The target was a BFD-like [2Fe-2S]-binding domain-containing protein from Phycisphaerae.

Target sequence: MTEDQTSHEDPTVCFCYRVSRAKLAAFLRKQNPVVASQLSECDGAGTGCGWCRKLLEDMHASHLAGEDPGENVDQQSNEAARRTWRSARRSEPS

Starting minibinder sequence: SELEALADEILDMLEEMLHGMTEEWAPAYKRRYGVSPEELRRMLNAIRASPRKRRRAARVMREAEEPSEYDKAMKAAKEVYNQ

Predicted starting complex, target first:
Amino acid sequence: MTEDQTSHEDPTVCFCYRVSRAKLAAFLRKQNPVVASQLSECDGAGTGCGWCRKLLEDMHASHLAGEDPGENVDQQSNEAARRTWRSARRSEPS
Amino acid sequence: SELEALADEILDMLEEMLHGMTEEWAPAYKRRYGVSPEELRRMLNAIRASPRKRRRAARVMREAEEPSEYDKAMKAAKEVYNQ
């Protein structure tokens, strides 16, 4: 039987709003936004903690280059990286 | 206390959003939340300075049903700041 690869089929890109890679890619194809921040029209992506914004910017750039947006997104790695990133920013003295 | 911890979380989230309001992304926050960077800074400062506002914001957030913690935090901040 096939390996369970469906866990990678639609990874989450914006964890604040649970916006998936597939939804963002479809938005890019249909709306062809001029700037990456317009991806926020897709369920608010990028307007929470901001961690996913670099990923959104990369997806927009891939779209402009004619490449598959977010092809290598890995949900578990990204979830862990986001947690570390948020903790580091919150621990900074002001 | 639970309310103080939640208030600290709200303040952390608002600060994260404010730092995210770069020239490119501020319009996205304005579209979603109806606030500019200047407005968010004023809200953050007002709530940080007021133990009463912090407690009220924590209560609003605890009862909020919005889909994201960031939606809840912004709702709480707006309700408390506008009152």
């Amino acid at each position: 039987m096939t390996e369970d690869q469906t866990s990678h089929e639609d990874p989450t890109v914006c964890f604040c709003y649970r916006v998936s890679r597939a939804k963002l890619a479809a938005f890019l194809r249909k709306q062809n936004p001029v700037v990456a921040s317009q991806l926020s029209e897709c369920d608010g992506a990028g307007t929470g903690c901001g961690w996913c914004r670099k990923l959104l910017e990369d997806m927009h750039a891939s779209h402009l280059a004619g490449e598959d947006p977010g092809e290598n997104v890995d949900q578990q790695s990204n979830e862990a990286a986001r947690r570390t990133w948020r903790s580091a920013r919150r621990s900074e003295p002001s | 206390s639970e309310l103080e911890a939640l208030a600290d979380e709200i303040l952390d989230m608002l600060e994260e959003m404010l730092h995210g309001m770069t020239e490119e992304w501020a319009p996205a926050y304005k579209r979603r939340y109806g606030v500019s960077p200047e407005e968010l800074r004023r809200m953050l400062n007002a709530i940080r300075a007021s133990p009463r506002k912090r407690r009220r914001a924590a209560r609003v957030m605890r009862e909020a049903e919005e889909p994201s913690e960031y939606d809840k935090a912004m709702k709480a901040a707006k309700e408390v700041y506008n009152q």

All structures and binding effects described here were computed, and none should be taken as an experimental finding.

The first candidate, R31Q+Y70N, was predicted to leave binding about unchanged. In the binder's second helix, Arg31 had hydrogen-bonded to target Ser40 and the backbone of Ser37, whereas glutamine only grazed target Glu41. In the fifth helix, Asn70 kept the tyrosine's contact with target Cys16 and Gly48 but lost Cys49 and the hydrogen bond to Arg86. The contacts did not explain why these losses cost so little. The starting design remained the current lead.

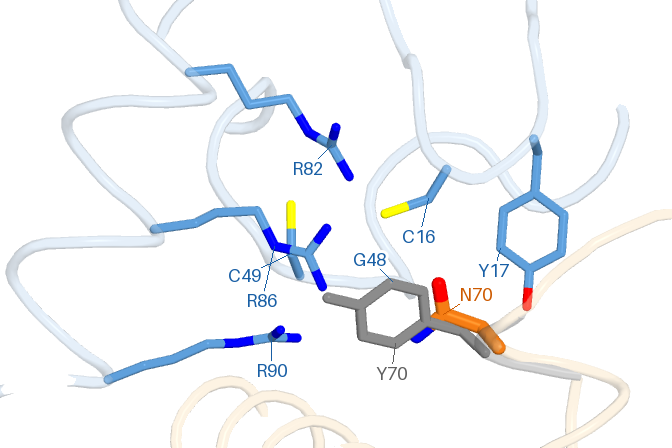
Y70N is shown beside target Cys16, Gly48, Cys49 and Arg86, with the old side chain gray, the new one orange and target residues blue. Dashes in these pictures mark polar contacts in a single prediction; a bond that most other predictions lack is treated as absent in the text.

With E24T+W25E, the binder's modelled hold on the target was looser. Binder Trp25, in the second helix, had lain against target Ala36, Ser37, Gly46, Arg53 and Leu56 and hydrogen-bonded to Glu57; glutamate reached only Ser37 and Arg53. In the preceding binder loop, Thr24 gave up hydrogen bonds to target Ala36 and Ser37. Losing the broad indole ring was a plausible cause, though either edit could have contributed.

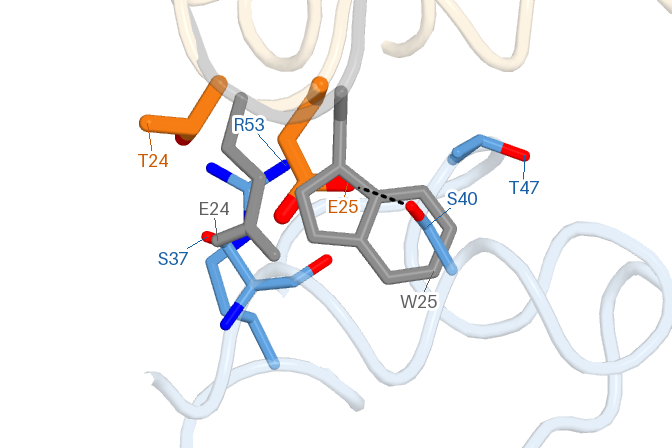
E24T+W25E is shown near target Ser37, Ser40, Thr47 and Arg53, with the old binder laid onto the new pose.

Applied to the current lead, E69R was roughly neutral for predicted binding. Binder Glu69, in the fifth helix, had only brushed target Arg86, and arginine found no lasting partner. The position was probably too peripheral for a charge reversal to matter, and the edit was not kept.

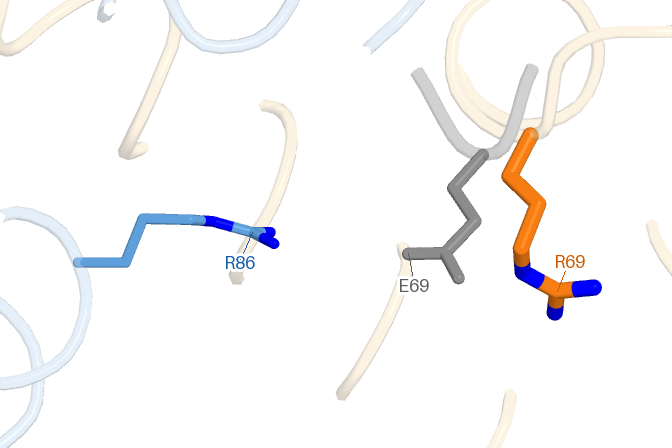
E69R is shown with target Arg86.

With Y29F, predicted binding went up, and this candidate became the current lead. Removing the hydroxyl from this second-helix residue left it in lighter contact with target Thr47. Elsewhere, binder Asp12 gained a salt bridge to target Arg90, and the backbones of binder Met17 and His19 replaced that of Gly20 in hydrogen-bonding to target Arg53. The benefit may therefore have come from how the surrounding interface settled.

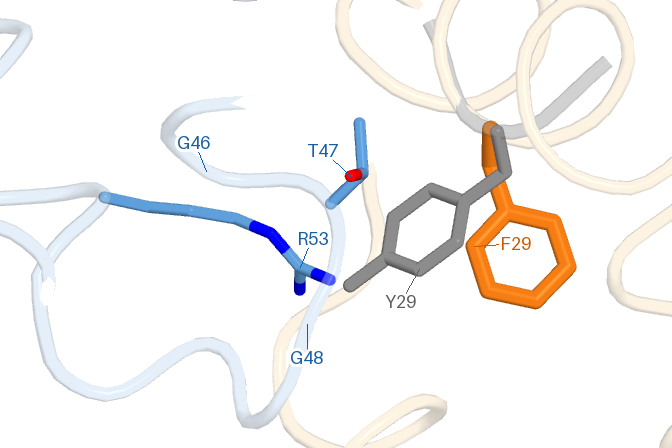
Y29F is shown among target Gly46, Thr47, Gly48 and Arg53.

D12I+Y33R was worth a look, because it improved computed binding. In the binder's first helix, Ile12 stayed against target Arg90 without the aspartate's salt bridge. In the second, Arg33 preserved the tyrosine's hydrogen bond to target Tyr17 and its contact with Thr47, but not the bond to the Thr47 backbone. Binder Glu16 also gained a backbone hydrogen bond to target Gly50 while losing its salt bridge to Arg90. Neither edit could be credited alone, and both were carried forward.

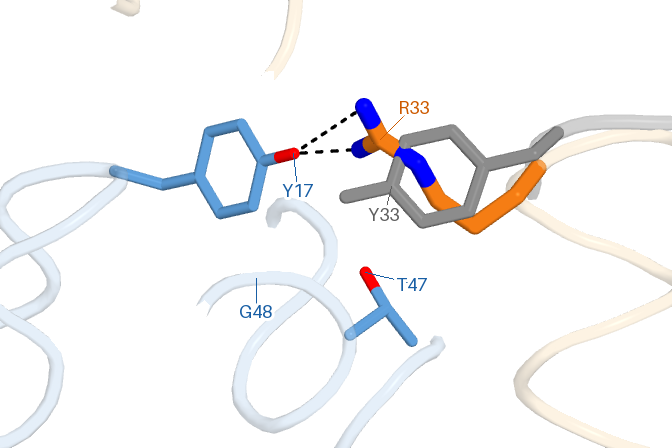
Y33R is shown next to target Tyr17, Thr47 and Gly48.

E16R weakened predicted binding to the target. Binder Glu16, in the first helix, had formed a salt bridge with target Arg86. Arginine could hydrogen-bond to that residue's backbone, but it put a positive charge close to target Arg86 and Arg90. Exchanging attraction for repulsion was the likely cost.

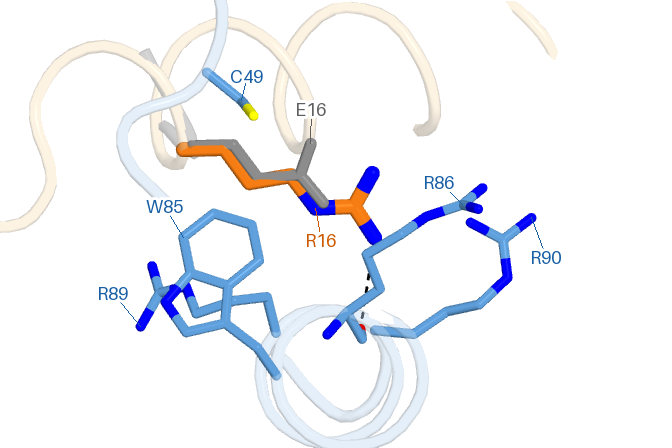
E16R is shown with target Trp85, Arg86, Arg89 and Arg90.

After I12N+F29M, the binder's computed hold was tighter, and both edits entered the current lead. Binder Asn12 still rested against target Arg90, and binder Met29 against target Thr47. Binder Gly20 regained its backbone hydrogen bond to target Arg53, and binder Arg32 settled against target Tyr17, although binder Glu16 lost some contacts. A polar amide might suit the neighboring arginine, and flexible methionine might fit more easily than a rigid ring, but the effects were not separated.

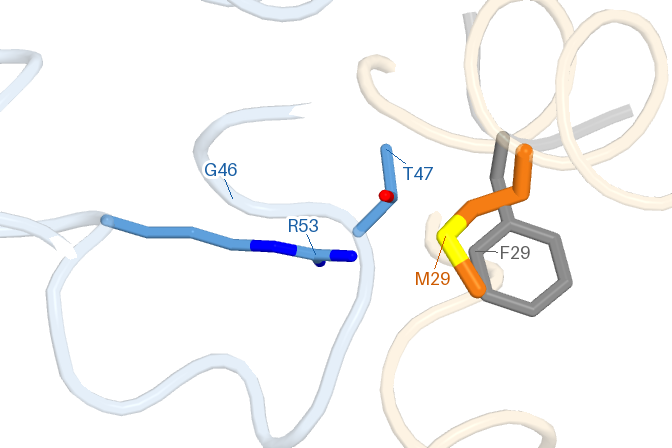
F29M is shown beside target Gly46, Thr47 and Arg53.

Applied to the current lead, Y70M strongly disfavored modelled binding. Methionine still touched target Cys16, Gly48 and Cys49 but lacked the hydrogen bond to Arg86. Binder Met29 and Arg32 also lost their packing against target Thr47 and Tyr17, respectively. The missing hydrogen bond was not a sufficient explanation, since Asn70 had lost it too with little net effect, albeit in an earlier design and alongside another edit.

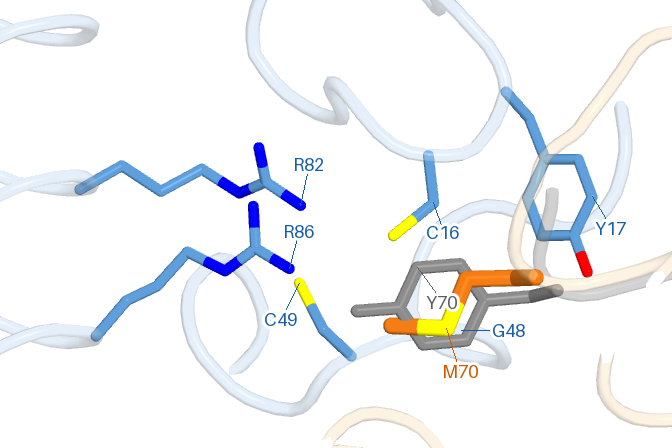
Y70M is shown among target Cys16, Gly48, Cys49 and Arg86.

With W25S+M29L, predicted binding went down sharply. Binder Trp25 had spanned target Ser37, Gly46, Arg53 and Leu56, while the small serine scarcely reached Arg53. Binder Leu29 maintained contact with target Thr47, and binder Asp71 lost its hydrogen bond to target Tyr17. The uncovered tryptophan site seemed the likelier cause, though leucine could not be cleared.

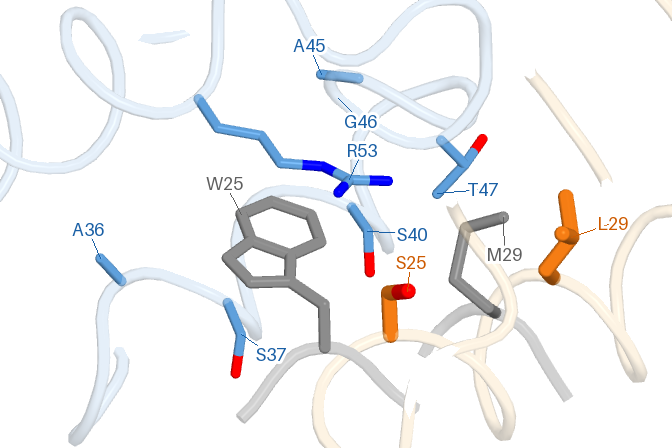
W25S+M29L is shown with target Ser37, Gly46, Thr47 and Arg53.

N12D+R32H merited attention because it greatly impaired computed binding. Binder Asp12 restored a salt bridge to target Arg90. In the second helix, His32 kept the arginine's contact with target Gly44 and Thr47 but no longer reached Tyr17. The shorter side chain may have been responsible; in any case, an added salt bridge did not guarantee a better candidate.

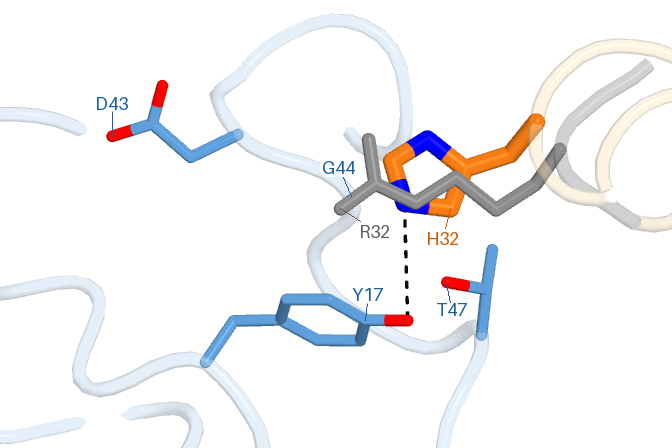
R32H is shown near target Tyr17, Asp43, Gly44 and Thr47.

A28V+S68D was predicted to weaken binding greatly. Binder Val28, in the second helix, skimmed target Ser37, Ser40 and Thr47 much as alanine had. Ser68, in a binder loop, had hydrogen-bonded to the backbone of target Cys16 and leaned on Tyr17, and aspartate did neither. A hydroxyl can donate a hydrogen bond where a carboxylate cannot, which pointed toward S68D without isolating it.

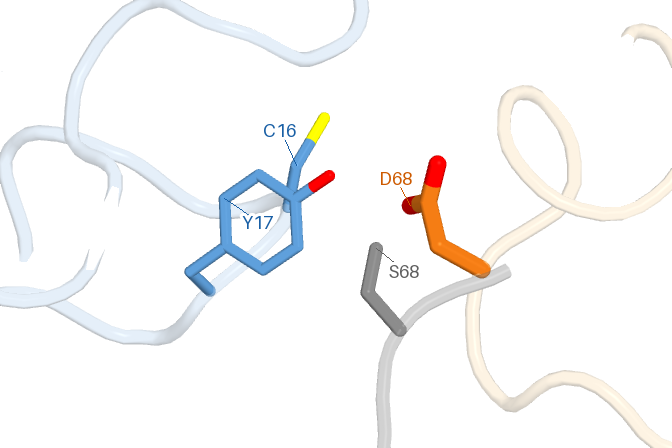
S68D is shown beside target Cys16 and Tyr17.

E16W+W25H made the binder's expected hold far looser. The edits removed the glutamate that paired with target Arg86 and the tryptophan that covered target Ser37, Gly46, Arg53 and Leu56. This candidate could not be placed reliably on the target, so the contacts of its new side chains were unknown.

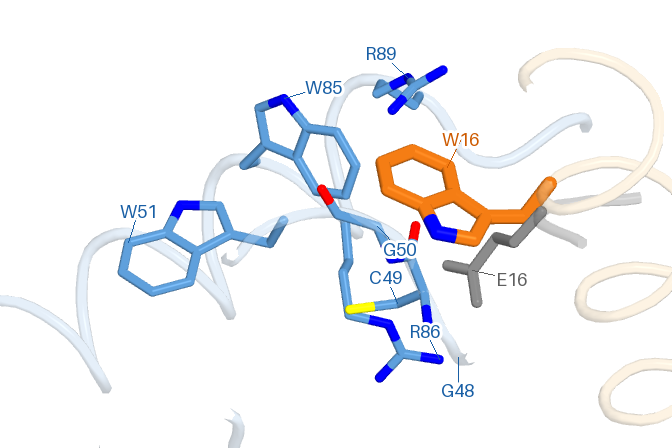
E16W is shown near target Cys49, Trp85, Arg86 and Arg89, with the variant laid onto the earlier design's pose.

Made on the current lead, D8E+M29F disfavored predicted binding. Binder Asp8, in the first helix, had only a glancing contact with target Arg90, and glutamate had no stable one. Binder Phe29 still met target Thr47, but binder Arg32 slipped off target Tyr17, and the backbone bonding to target Arg53 moved from binder Gly20 to Met17 and His19. This suggested that methionine suited its neighbors better, although D8E might have contributed.

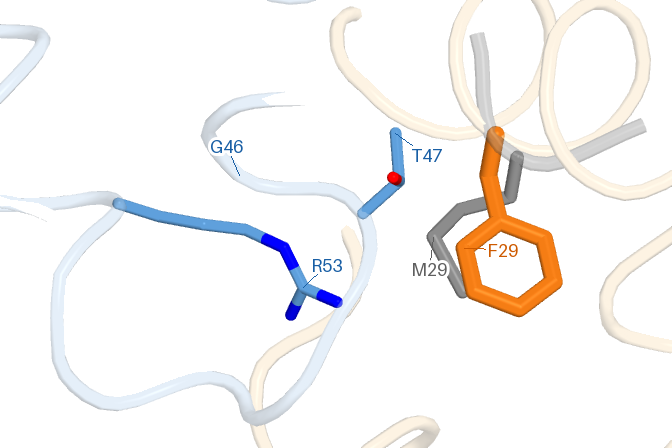
M29F is shown with target Gly46, Thr47 and Arg53.

With E9F+R32P, computed binding fell steeply. Binder Glu9, in the first helix, had formed a salt bridge with target Arg90, and binder Arg32 had lain across target Tyr17, Gly44 and Thr47. No trustworthy bound arrangement emerged, leaving only general chemistry as a guide: phenylalanine cannot form a salt bridge, and proline tends to disrupt a helix.

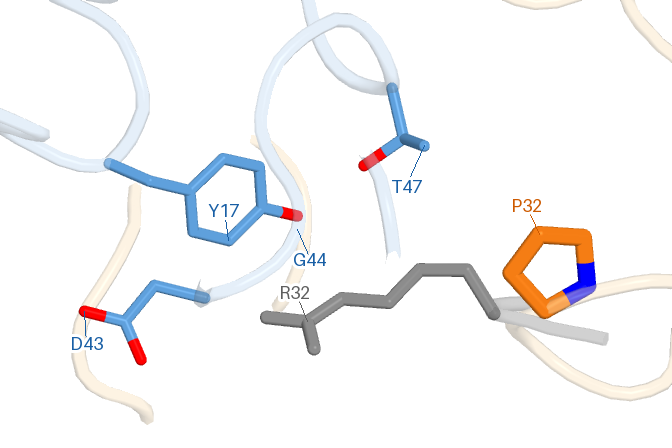
R32P is shown near target Tyr17, Gly44 and Thr47, with the variant laid onto the earlier design's pose.

N12V+M29F deserved a look, because it impaired modelled binding. Binder Val12 and Phe29 retained contact with target Arg90 and Thr47, respectively. Once again, however, binder Gly20 lost its bond to target Arg53, and binder Arg32 left target Tyr17. The repetition strengthened the case for methionine at position 29, though M29F was never tested alone.

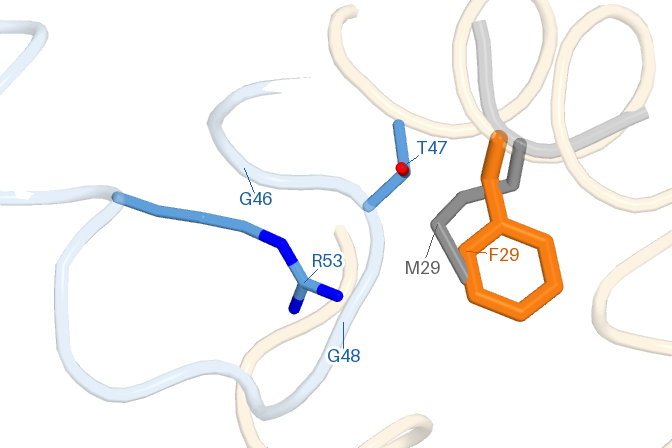
M29F is shown among target Gly46, Thr47, Gly48 and Arg53.

M29Y+R31K greatly weakened predicted binding. Binder Tyr29 added hydrogen bonds to target Arg53 and the backbone of Gly48, and binder Lys31 formed a salt bridge with target Glu41, which arginine had only grazed. These gains did not explain the outcome, although it agreed with the earlier benefit of replacing Tyr29.

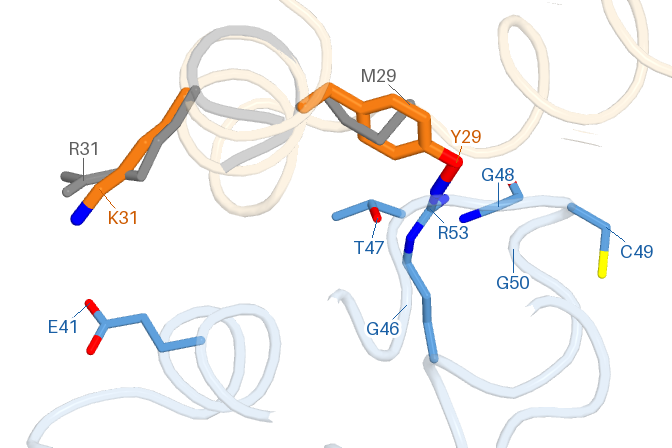
M29Y+R31K is shown with target Glu41, Thr47, Gly48 and Arg53.

After D8E+E24L, the binder's modelled hold was looser. Binder Glu8 made only faint contact with target Ser94. Binder Leu24 removed a negative charge near target Glu57 and nestled against Val35, Ser37 and Glu57, which looked favorable locally. Yet binder Gly20 lost its bond to target Arg53, and binder Arg32 its contact with target Tyr17. Those losses may have outweighed the gains, but neither edit could be singled out.

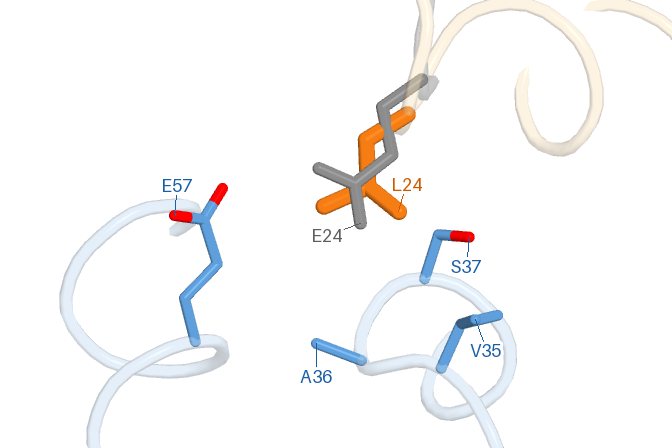
E24L is shown beside target Val35, Ala36, Ser37 and Glu57.

The best design overall was the candidate produced by I12N+F29M. It differed from the start by D12N+Y29M+Y33R, was predicted to bind far better, and had a confidently modelled interface.

Final sequence: SELEALADEILNMLEEMLHGMTEEWAPAMKRRRGVSPEELRRMLNAIRASPRKRRRAARVMREAEEPSEYDKAMKAAKEVYNQ

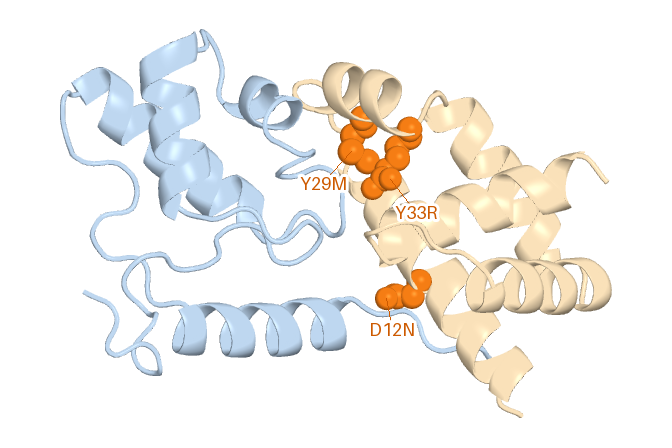
The whole final complex is shown with the target pale blue, the binder pale orange and the side chains that differ from the start as orange spheres.

Taken together, the predictions favored a binder that met target Arg86 and Arg90 with acidic side chains at positions 16 and 9, the evidence being clearest for Glu16. Binder position 12 did not need a charge, and asparagine served there. They favored a large aromatic, Trp25, across target Ser37, Gly46, Arg53 and Leu56, and a flexible nonpolar residue, Met29, against target Thr47. Around target Tyr17, the preferred binder offered the long side chains of Arg32 and Arg33, the small hydroxyl-bearing Ser68 and the hydrogen-bonding Asp71. Its Tyr70 covered target Cys16, Gly48 and Cys49 while reaching Arg86.

Single edits argued against arginine at binder position 16, tyrosine at 29 and methionine at 70. With less certainty, paired edits argued against shrinking Trp25, replacing Glu24, putting histidine or proline at 32, or putting aspartate at 68. Extra hydrogen bonds and salt bridges were not, by themselves, a reliable sign of stronger predicted binding.